# Fitting a minibinder to a charged helical surface

Arginine, lysine, asparagine and glutamine crowd this largely helical site, and a binder must make up for the water it strips from them. The target is a phenylalanine-tRNA ligase class II N-terminal domain-containing protein from Hymenobacter, and the binder is an 83-residue minibinder. All structures and binding verdicts here come from computation, not experiment.

Target sequence: MTVPTFDFSALDTKAACDEALTPARALLKDLTNRDINLDYRGDKAETRADNAKNTLIGVQSRLDGVNDQLADLPAGTSRRRLELEAEQARLVAQQKELALRGASGAAQALAELAEVRTEAELEVVTAFVTQLEAHRETRTA

Starting binder: SPPPLSPEAQKVLDAFIEVVKDEDSLDDIIDEIFDLQYDFQGSSPEAQGILDGLLDVAMEYKDKDDLAEGKEEIVEEFVRLNQ

Predicted structure:
């Protein structure tokens, strides 16, 4: 990505440069904090979506095992049947909860868009501050 | 005193303690427990049982929208599992 070269010819003194640097540095700080927060949330959400998919496979395998054991039990109430039915209900609840927590493709795409937008803005504002600091150092007043 | 947990089960509990102290919502705690289920897939029935018990409590209190009581009940389940 190509960052622009800024024109600071209107900023003749260090004080004039500082008038622009103060809000630019504040913006840089805000963008840096936003970038850190978006990276953390995006990485966490992506990891959780992948983990949820794989965890669901494991939950389904356990549920299949419980269903097989229930099918093999004699008819009628027993402690073993009650325990398996409780385990079945637990795994069904986990399966439903995992289905709620899968990231939508649209939400994931929009989260990535926000990250890329922030990174691009951060690059431009960093270039502005860096170039203005260099210009400032060439001013004698 | 009760016998110590297996090293694998203790790793699960240690990882869980770090989750509970830092999370601000039961939804996030539930997400972290599912992450632990993935991380410890194929683990012993003891380790999986710990995660199942903690998950039961977390899901029960999620609908109550009561983080403080939910955390307390999760800690009580944790203490029960350490016995």
């Amino acid at each position: 990505m190509t960052v622009p070269t800024f024109d600071f010819s209107a900023l003749d003194t260090k004080a004039a440069c500082d008038e622009a640097l103060t809000p630019a540095r504040a913006l840089l700080k805000d963008l840096t904090n936003r970038d850190i927060n978006l990276d953390y949330r995006g990485d966490k959400a992506e990891t959780r979506a992948d983990n949820a998919k794989n965890t669901l496979i494991g939950v389904q395998s356990r549920l299949d095992g419980v269903n097989d054991q229930l099918a093999d039990l004699p008819a009628g109430t027993s402690r073993r049947r009650l325990e398996l039915e409780a385990e079945q209900a637990r795994l069904v609840a986990q399966q439903k909860e995992l289905a709620l927590r899968g990231a939508s493709g649209a939400a994931q795409a929009l989260a990535e868009l926000a990250e890329v937008r922030t990174e691009a803005e951060l690059e431009v504002v960093t270039a502005f501050v860096t170039q203005l600091e260099a210009h400032r150092e060439t001013r004698t007043a | 005193s009760p016998p110590p947990l297996s090293p694998e089960a203790q790793k699960v509990l240690d990882a869980f303690i770090e989750v509970v102290k830092d999370e601000d919502s039961l939804d996030d705690i539930i997400d972290e427990i599912f992450d632990l289920q993935y991380d410890f897939q194929g683990s012993s029935p003891e380790a999986q049982g710990i995660l199942d018990g903690l998950l039961d409590v977390a899901m029960e209190y999620k609908d109550k929208d009561d983080l403080a009581e939910g955390k307390e009940e999760i800690v009580e389940e944790f203490v029960r599992l350490n016995q």

Each mutant is made from, and compared with, the incumbent, the best design so far. Substitutions are always in the binder, and target residues are marked as such.

## Mutant 1

Q: What comes of D22S, D31W and D56Y, in helices 1, 2 and 3 respectively?

A: The predicted effect is neutral, so the incumbent stays. Position 22 has no steady contact either way. W31 and Y56 lie against arginines but give up the aspartates' salt bridges to target R48, R101 and R90. Gains and losses may cancel.

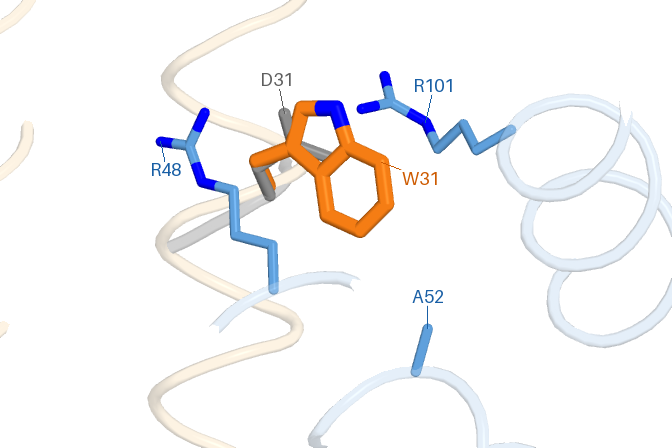
D31W near target R48, A52 and R101, with the old side chain gray, the new one orange and target residues blue. These views use one predicted model apiece and draw its polar contacts as dashes; the text follows the consensus of the predictions, so the two can differ.

## Mutant 2

Q: How do I30L in helix 2 and Q48M and K62L in helix 3 fare?

A: The mutant is predicted to bind more weakly, with no reliable pose. In the incumbent, I30 rests on target R101, Q48 grazes target R62, and K62 pairs with target E97. Leucine cannot form that salt bridge, which is one possible cause.

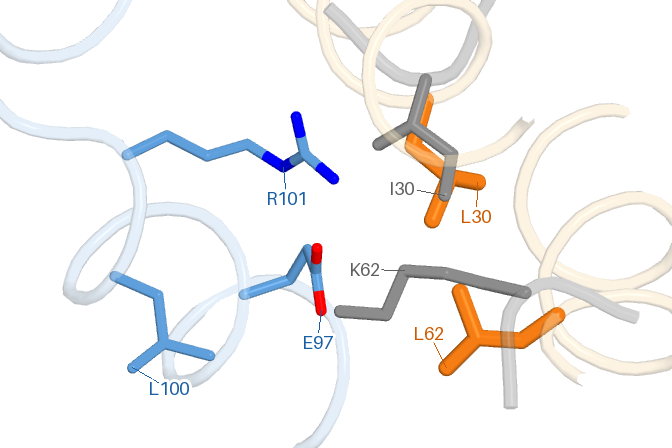
K62L and I30L near target E97, L100 and R101.

## Mutant 3

Q: What does D22S, in helix 1, do alone?

A: It is predicted to bind far more tightly and becomes the incumbent. Where aspartate had no steady partner, serine hydrogen-bonds to target D30 and R34. Binder E8, K11 and V12 also reach target Y40, I36 and N37, although some helix 2 salt bridges disappear.

Removing a negative charge near target D30 plausibly lets helix 1 settle. In mutant 1, the accompanying substitutions apparently masked this benefit.

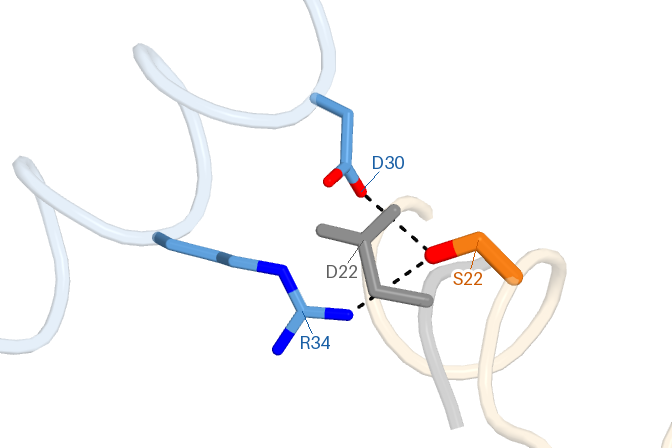
D22S near target D30 and R34.

## Mutant 4

Q: What follows from D31W and D39Y in helix 2, with D52Q in helix 3?

A: The combination is computed to be highly unfavorable, and its placement is uncertain. The incumbent's D31 forms salt bridges with target R48 and R101, D39 lies against target Y40 and R41, and D52 pairs with target R62. Shedding so much negative charge probably suits this basic surface poorly.

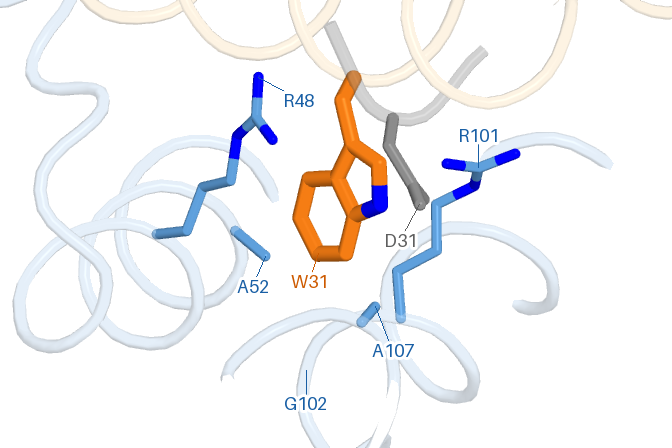
D31W near target R48, A52 and R101.

## Mutant 5

Q: How does the binder respond to S22K in helix 1, plus Q48D and M59Y in helix 3?

A: Much weaker binding is predicted, without a dependable pose. S22 had hydrogen-bonded to target D30 and R34, Q48 had touched target R62, and M59 had rested on target A93 and E97. Lysine or tyrosine may be too bulky, but neither is tested separately.

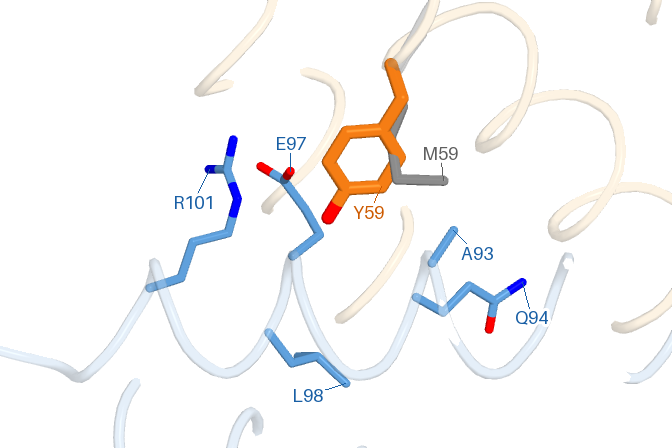
M59Y near target A93, Q94 and E97.

## Mutant 6

Q: What is the effect of D31W, in helix 2, by itself?

A: The predicted effect is strongly negative. Tryptophan lies against target R48, A52 and R101, but the salt bridges to both arginines vanish, and helix 1 loses contacts with target N33, I36 and N37. With these neighbors, the ring apparently cannot repay the lost charge pairing.

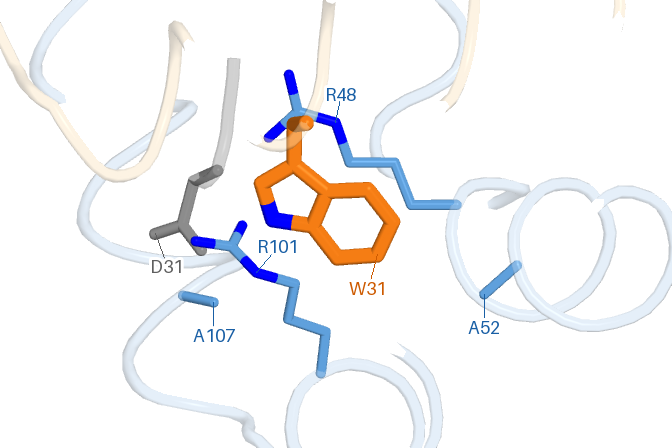
D31W near target R48, A52, R101 and A107.

## Mutant 7

Q: How do V12L, I30V and Q48I, in helices 1, 2 and 3 respectively, compare?

A: This mutant is predicted to bind far more weakly. V30 and I48 still touch target R101 and R62. L12, however, loses valine's contacts with target N37 and Y40, and binder S22 no longer bonds to target D30. The damage seems concentrated in helix 1, though any of the substitutions could cause it.

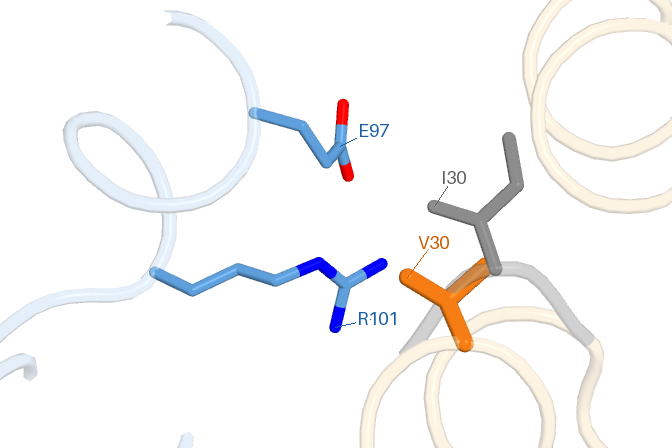
I30V near target E97 and R101.

## Mutant 8

Q: What happens with L55Q in helix 3?

A: The substitution is computed to be very unfavorable, leaving no trustworthy pose. Leucine had packed against target Q94. A polar amide may lose that nonpolar fit or unsettle the binder's own helical packing.

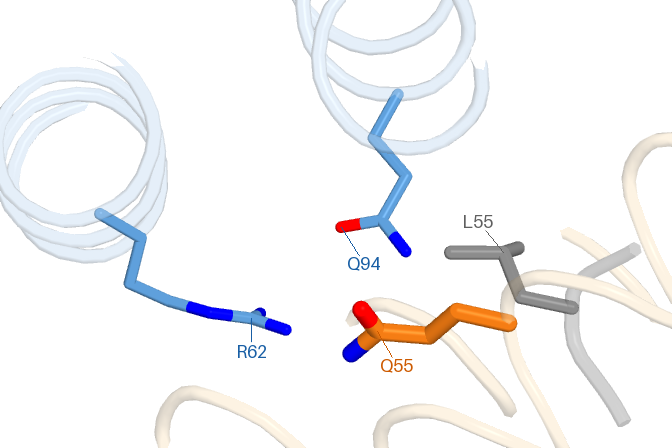
L55Q near target R62 and Q94.

## Mutant 9

Q: And D52Q alone, in the same helix?

A: Predicted binding is far weaker. Aspartate had paired with target R62, leaned on target R90 and hydrogen-bonded to target Q94, whereas glutamine only brushes that last residue. The charge seems worth keeping despite the nearby target E87.

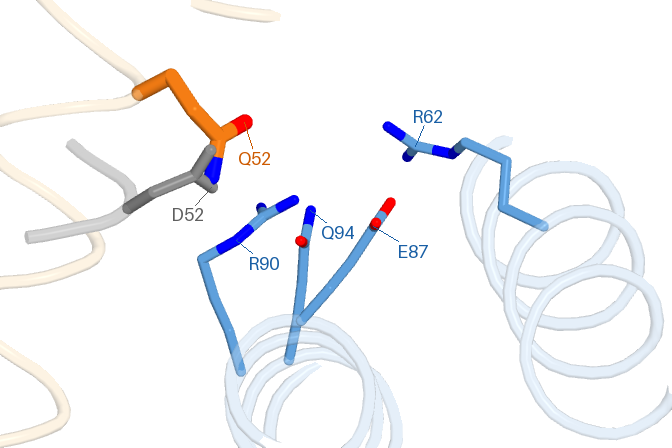
D52Q near target R62, E87, R90 and Q94.

## Mutant 10

Q: What results from D35Y and Q37N in helix 2, with D56W in helix 3?

A: The predicted effect is sharply negative, and no clear pose emerges. Q37 made only glancing contacts, but D35 engaged target R48 and N51, and D56 paired with target R90. Replacing these salt-bridging acids with aromatic rings is the likelier cause.

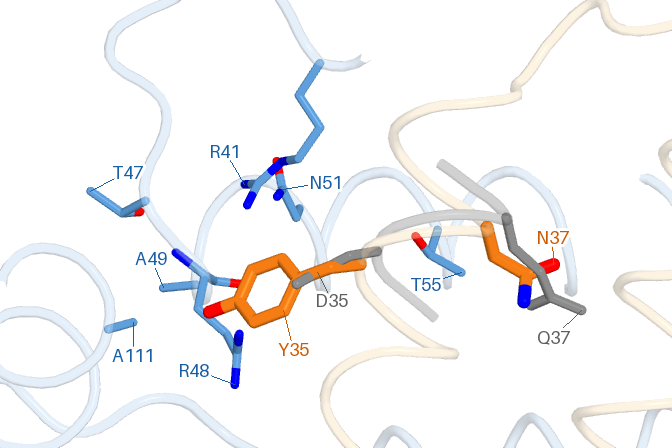
D35Y and Q37N near target R41, R48, N51 and T55.

## Mutant 11

Q: How do D31W, F34V and Y38N, all in helix 2, fare together?

A: The mutant is predicted to bind much more tightly and takes over as incumbent. W31 gives up aspartate's salt bridges but lies against target R48, R101, S104 and A107. F34 had touched target T55, E97, L98 and R101, while the smaller V34 nestles against target N51, A52 and L98. N38 trades tyrosine's hydrogen bond with target E46 for bonds to target N54, T55 and the backbone of N51.

Since D31W alone was unfavorable, the smaller neighbors may let helix 2 sit in a way that accommodates the ring. The credit belongs to the combination.

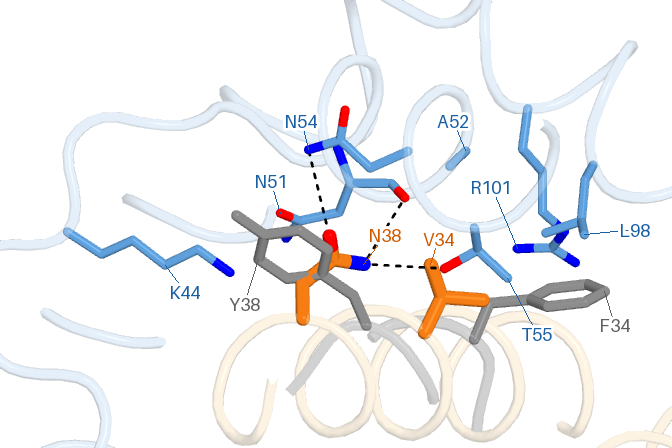
Y38N and F34V near target N51, A52, N54, T55 and L98.

## Mutant 12

Q: What does A15G do in helix 1?

A: It is computed to be strongly unfavorable. Alanine had packed against target N33 and I36, but glycine has no steady contact. The pose shifts, and neighboring residues release target I36 and Y40. Both the missing methyl group and glycine's weak helix preference may contribute.

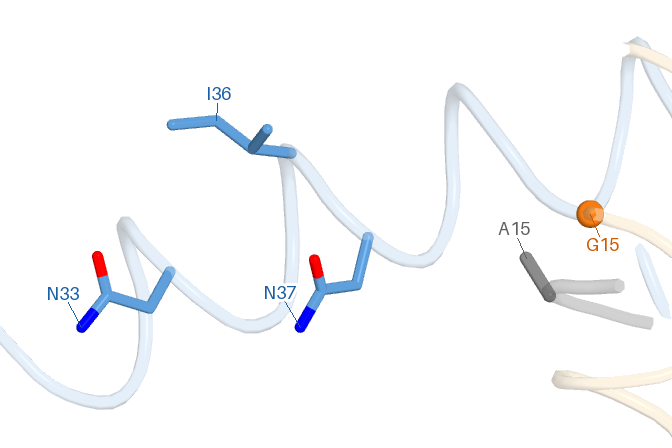
A15G near target N33, I36 and N37.

## Mutant 13

Q: What about S22N in helix 1, E23Q in the following loop and D35N in helix 2?

A: Far weaker binding is predicted, with the pose unresolved. S22 had bonded to target D30 and R34, E23 had paired with target R34, and D35 with target R41 and R48. Amides can hydrogen-bond but cannot replace those salt bridges, which may explain the decline.

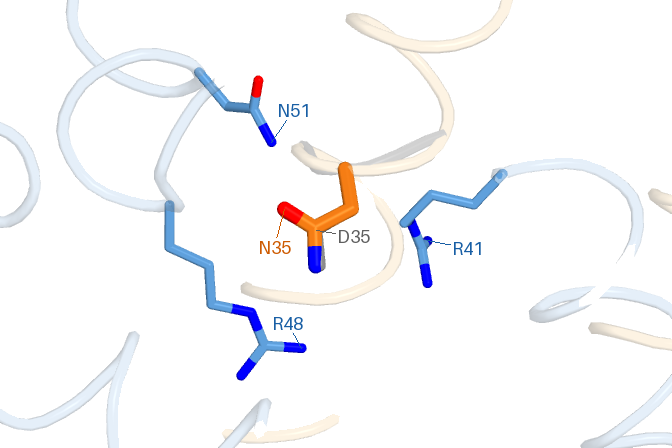
D35N near target R41, R48 and N51.

## Mutant 14

Q: What comes of K11E in helix 1, with Q37H and F40Q in helix 2?

A: The predicted effect is heavily negative. H37 hydrogen-bonds to target T55, which glutamine only grazed. However, E11 loses lysine's contact with target I36, Q40 loses phenylalanine's with target Y40, and the pose shifts. The lost packing seems to outweigh the new bond.

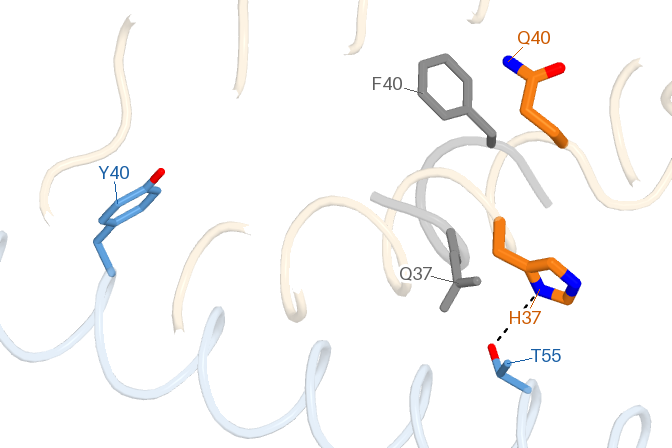
Q37H and F40Q near target Y40 and T55.

## Mutant 15

Q: How does N38T, in helix 2, compare?

A: Predicted binding is essentially unchanged, so N38 stays. Threonine keeps packing against target N51 and hydrogen-bonds to it and to target K44, giving up target N54 and T55. Either small polar side chain appears to find partners here.

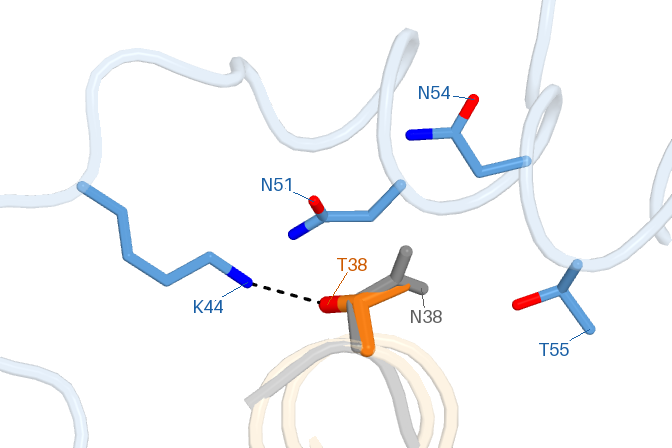
N38T near target K44, N51, N54 and T55.

## Mutant 16

Q: What follows from V34P, Q37L and D39E, all in helix 2?

A: The set is computed to be highly unfavorable and yields no reliable pose. V34 had packed against target N51, A52 and L98, Q37 had skimmed target T55, and D39 had paired with target R41 and K44. A helix-distorting proline is the leading suspect, though it is not tested alone.

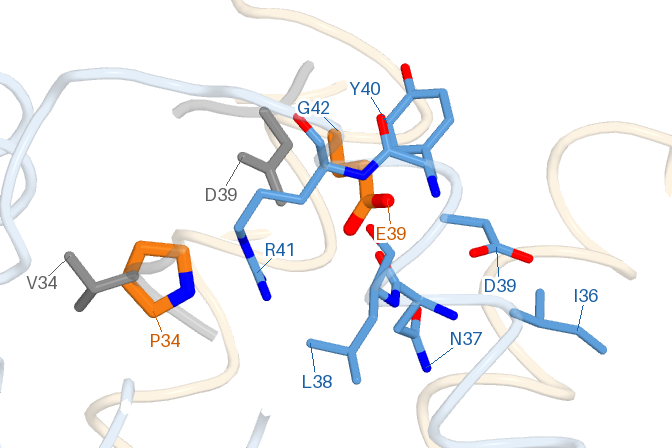
V34P and D39E, with target I36, N37, Y40 and R41.

## What this target wants

The best design overall is mutant 11, which carries D22S, D31W, F34V and Y38N. It is predicted to bind far more tightly than the starting binder, with a confidently modelled interface.

Final binder: SPPPLSPEAQKVLDAFIEVVKSEDSLDDIIWEIVDLQNDFQGSSPEAQGILDGLLDVAMEYKDKDDLAEGKEEIVEEFVRLNQ

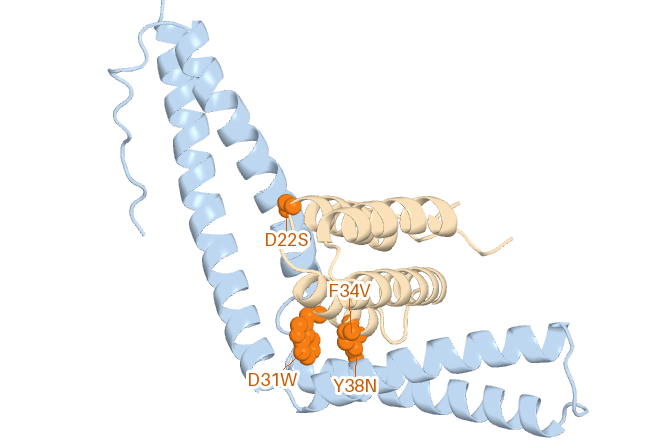
The final complex, with the target pale blue, the binder pale orange and side chains that differ from the start as orange spheres.

In helix 1, the predictions favor serine at 22 beside target D30 and R34, and alanine over glycine at 15. Binder K11 and V12, with F40 from helix 2, complete the packing around target I36 and Y40.

In helix 2, they favor W31 together with a compact V34 and a small polar residue, asparagine or threonine, at 38. In helix 3, they favor leucine at 55 against target Q94 and aspartate at 52 near target R62 and R90. Binder E23, D27, D35, D39 and D56 meet further positive charges, although single substitutions do not establish their worth.

The predictions argue against neutralizing several acids at once, adding W31 while F34 and Y38 remain, making position 55 polar, and putting glycine or, probably, proline into the contacting helices.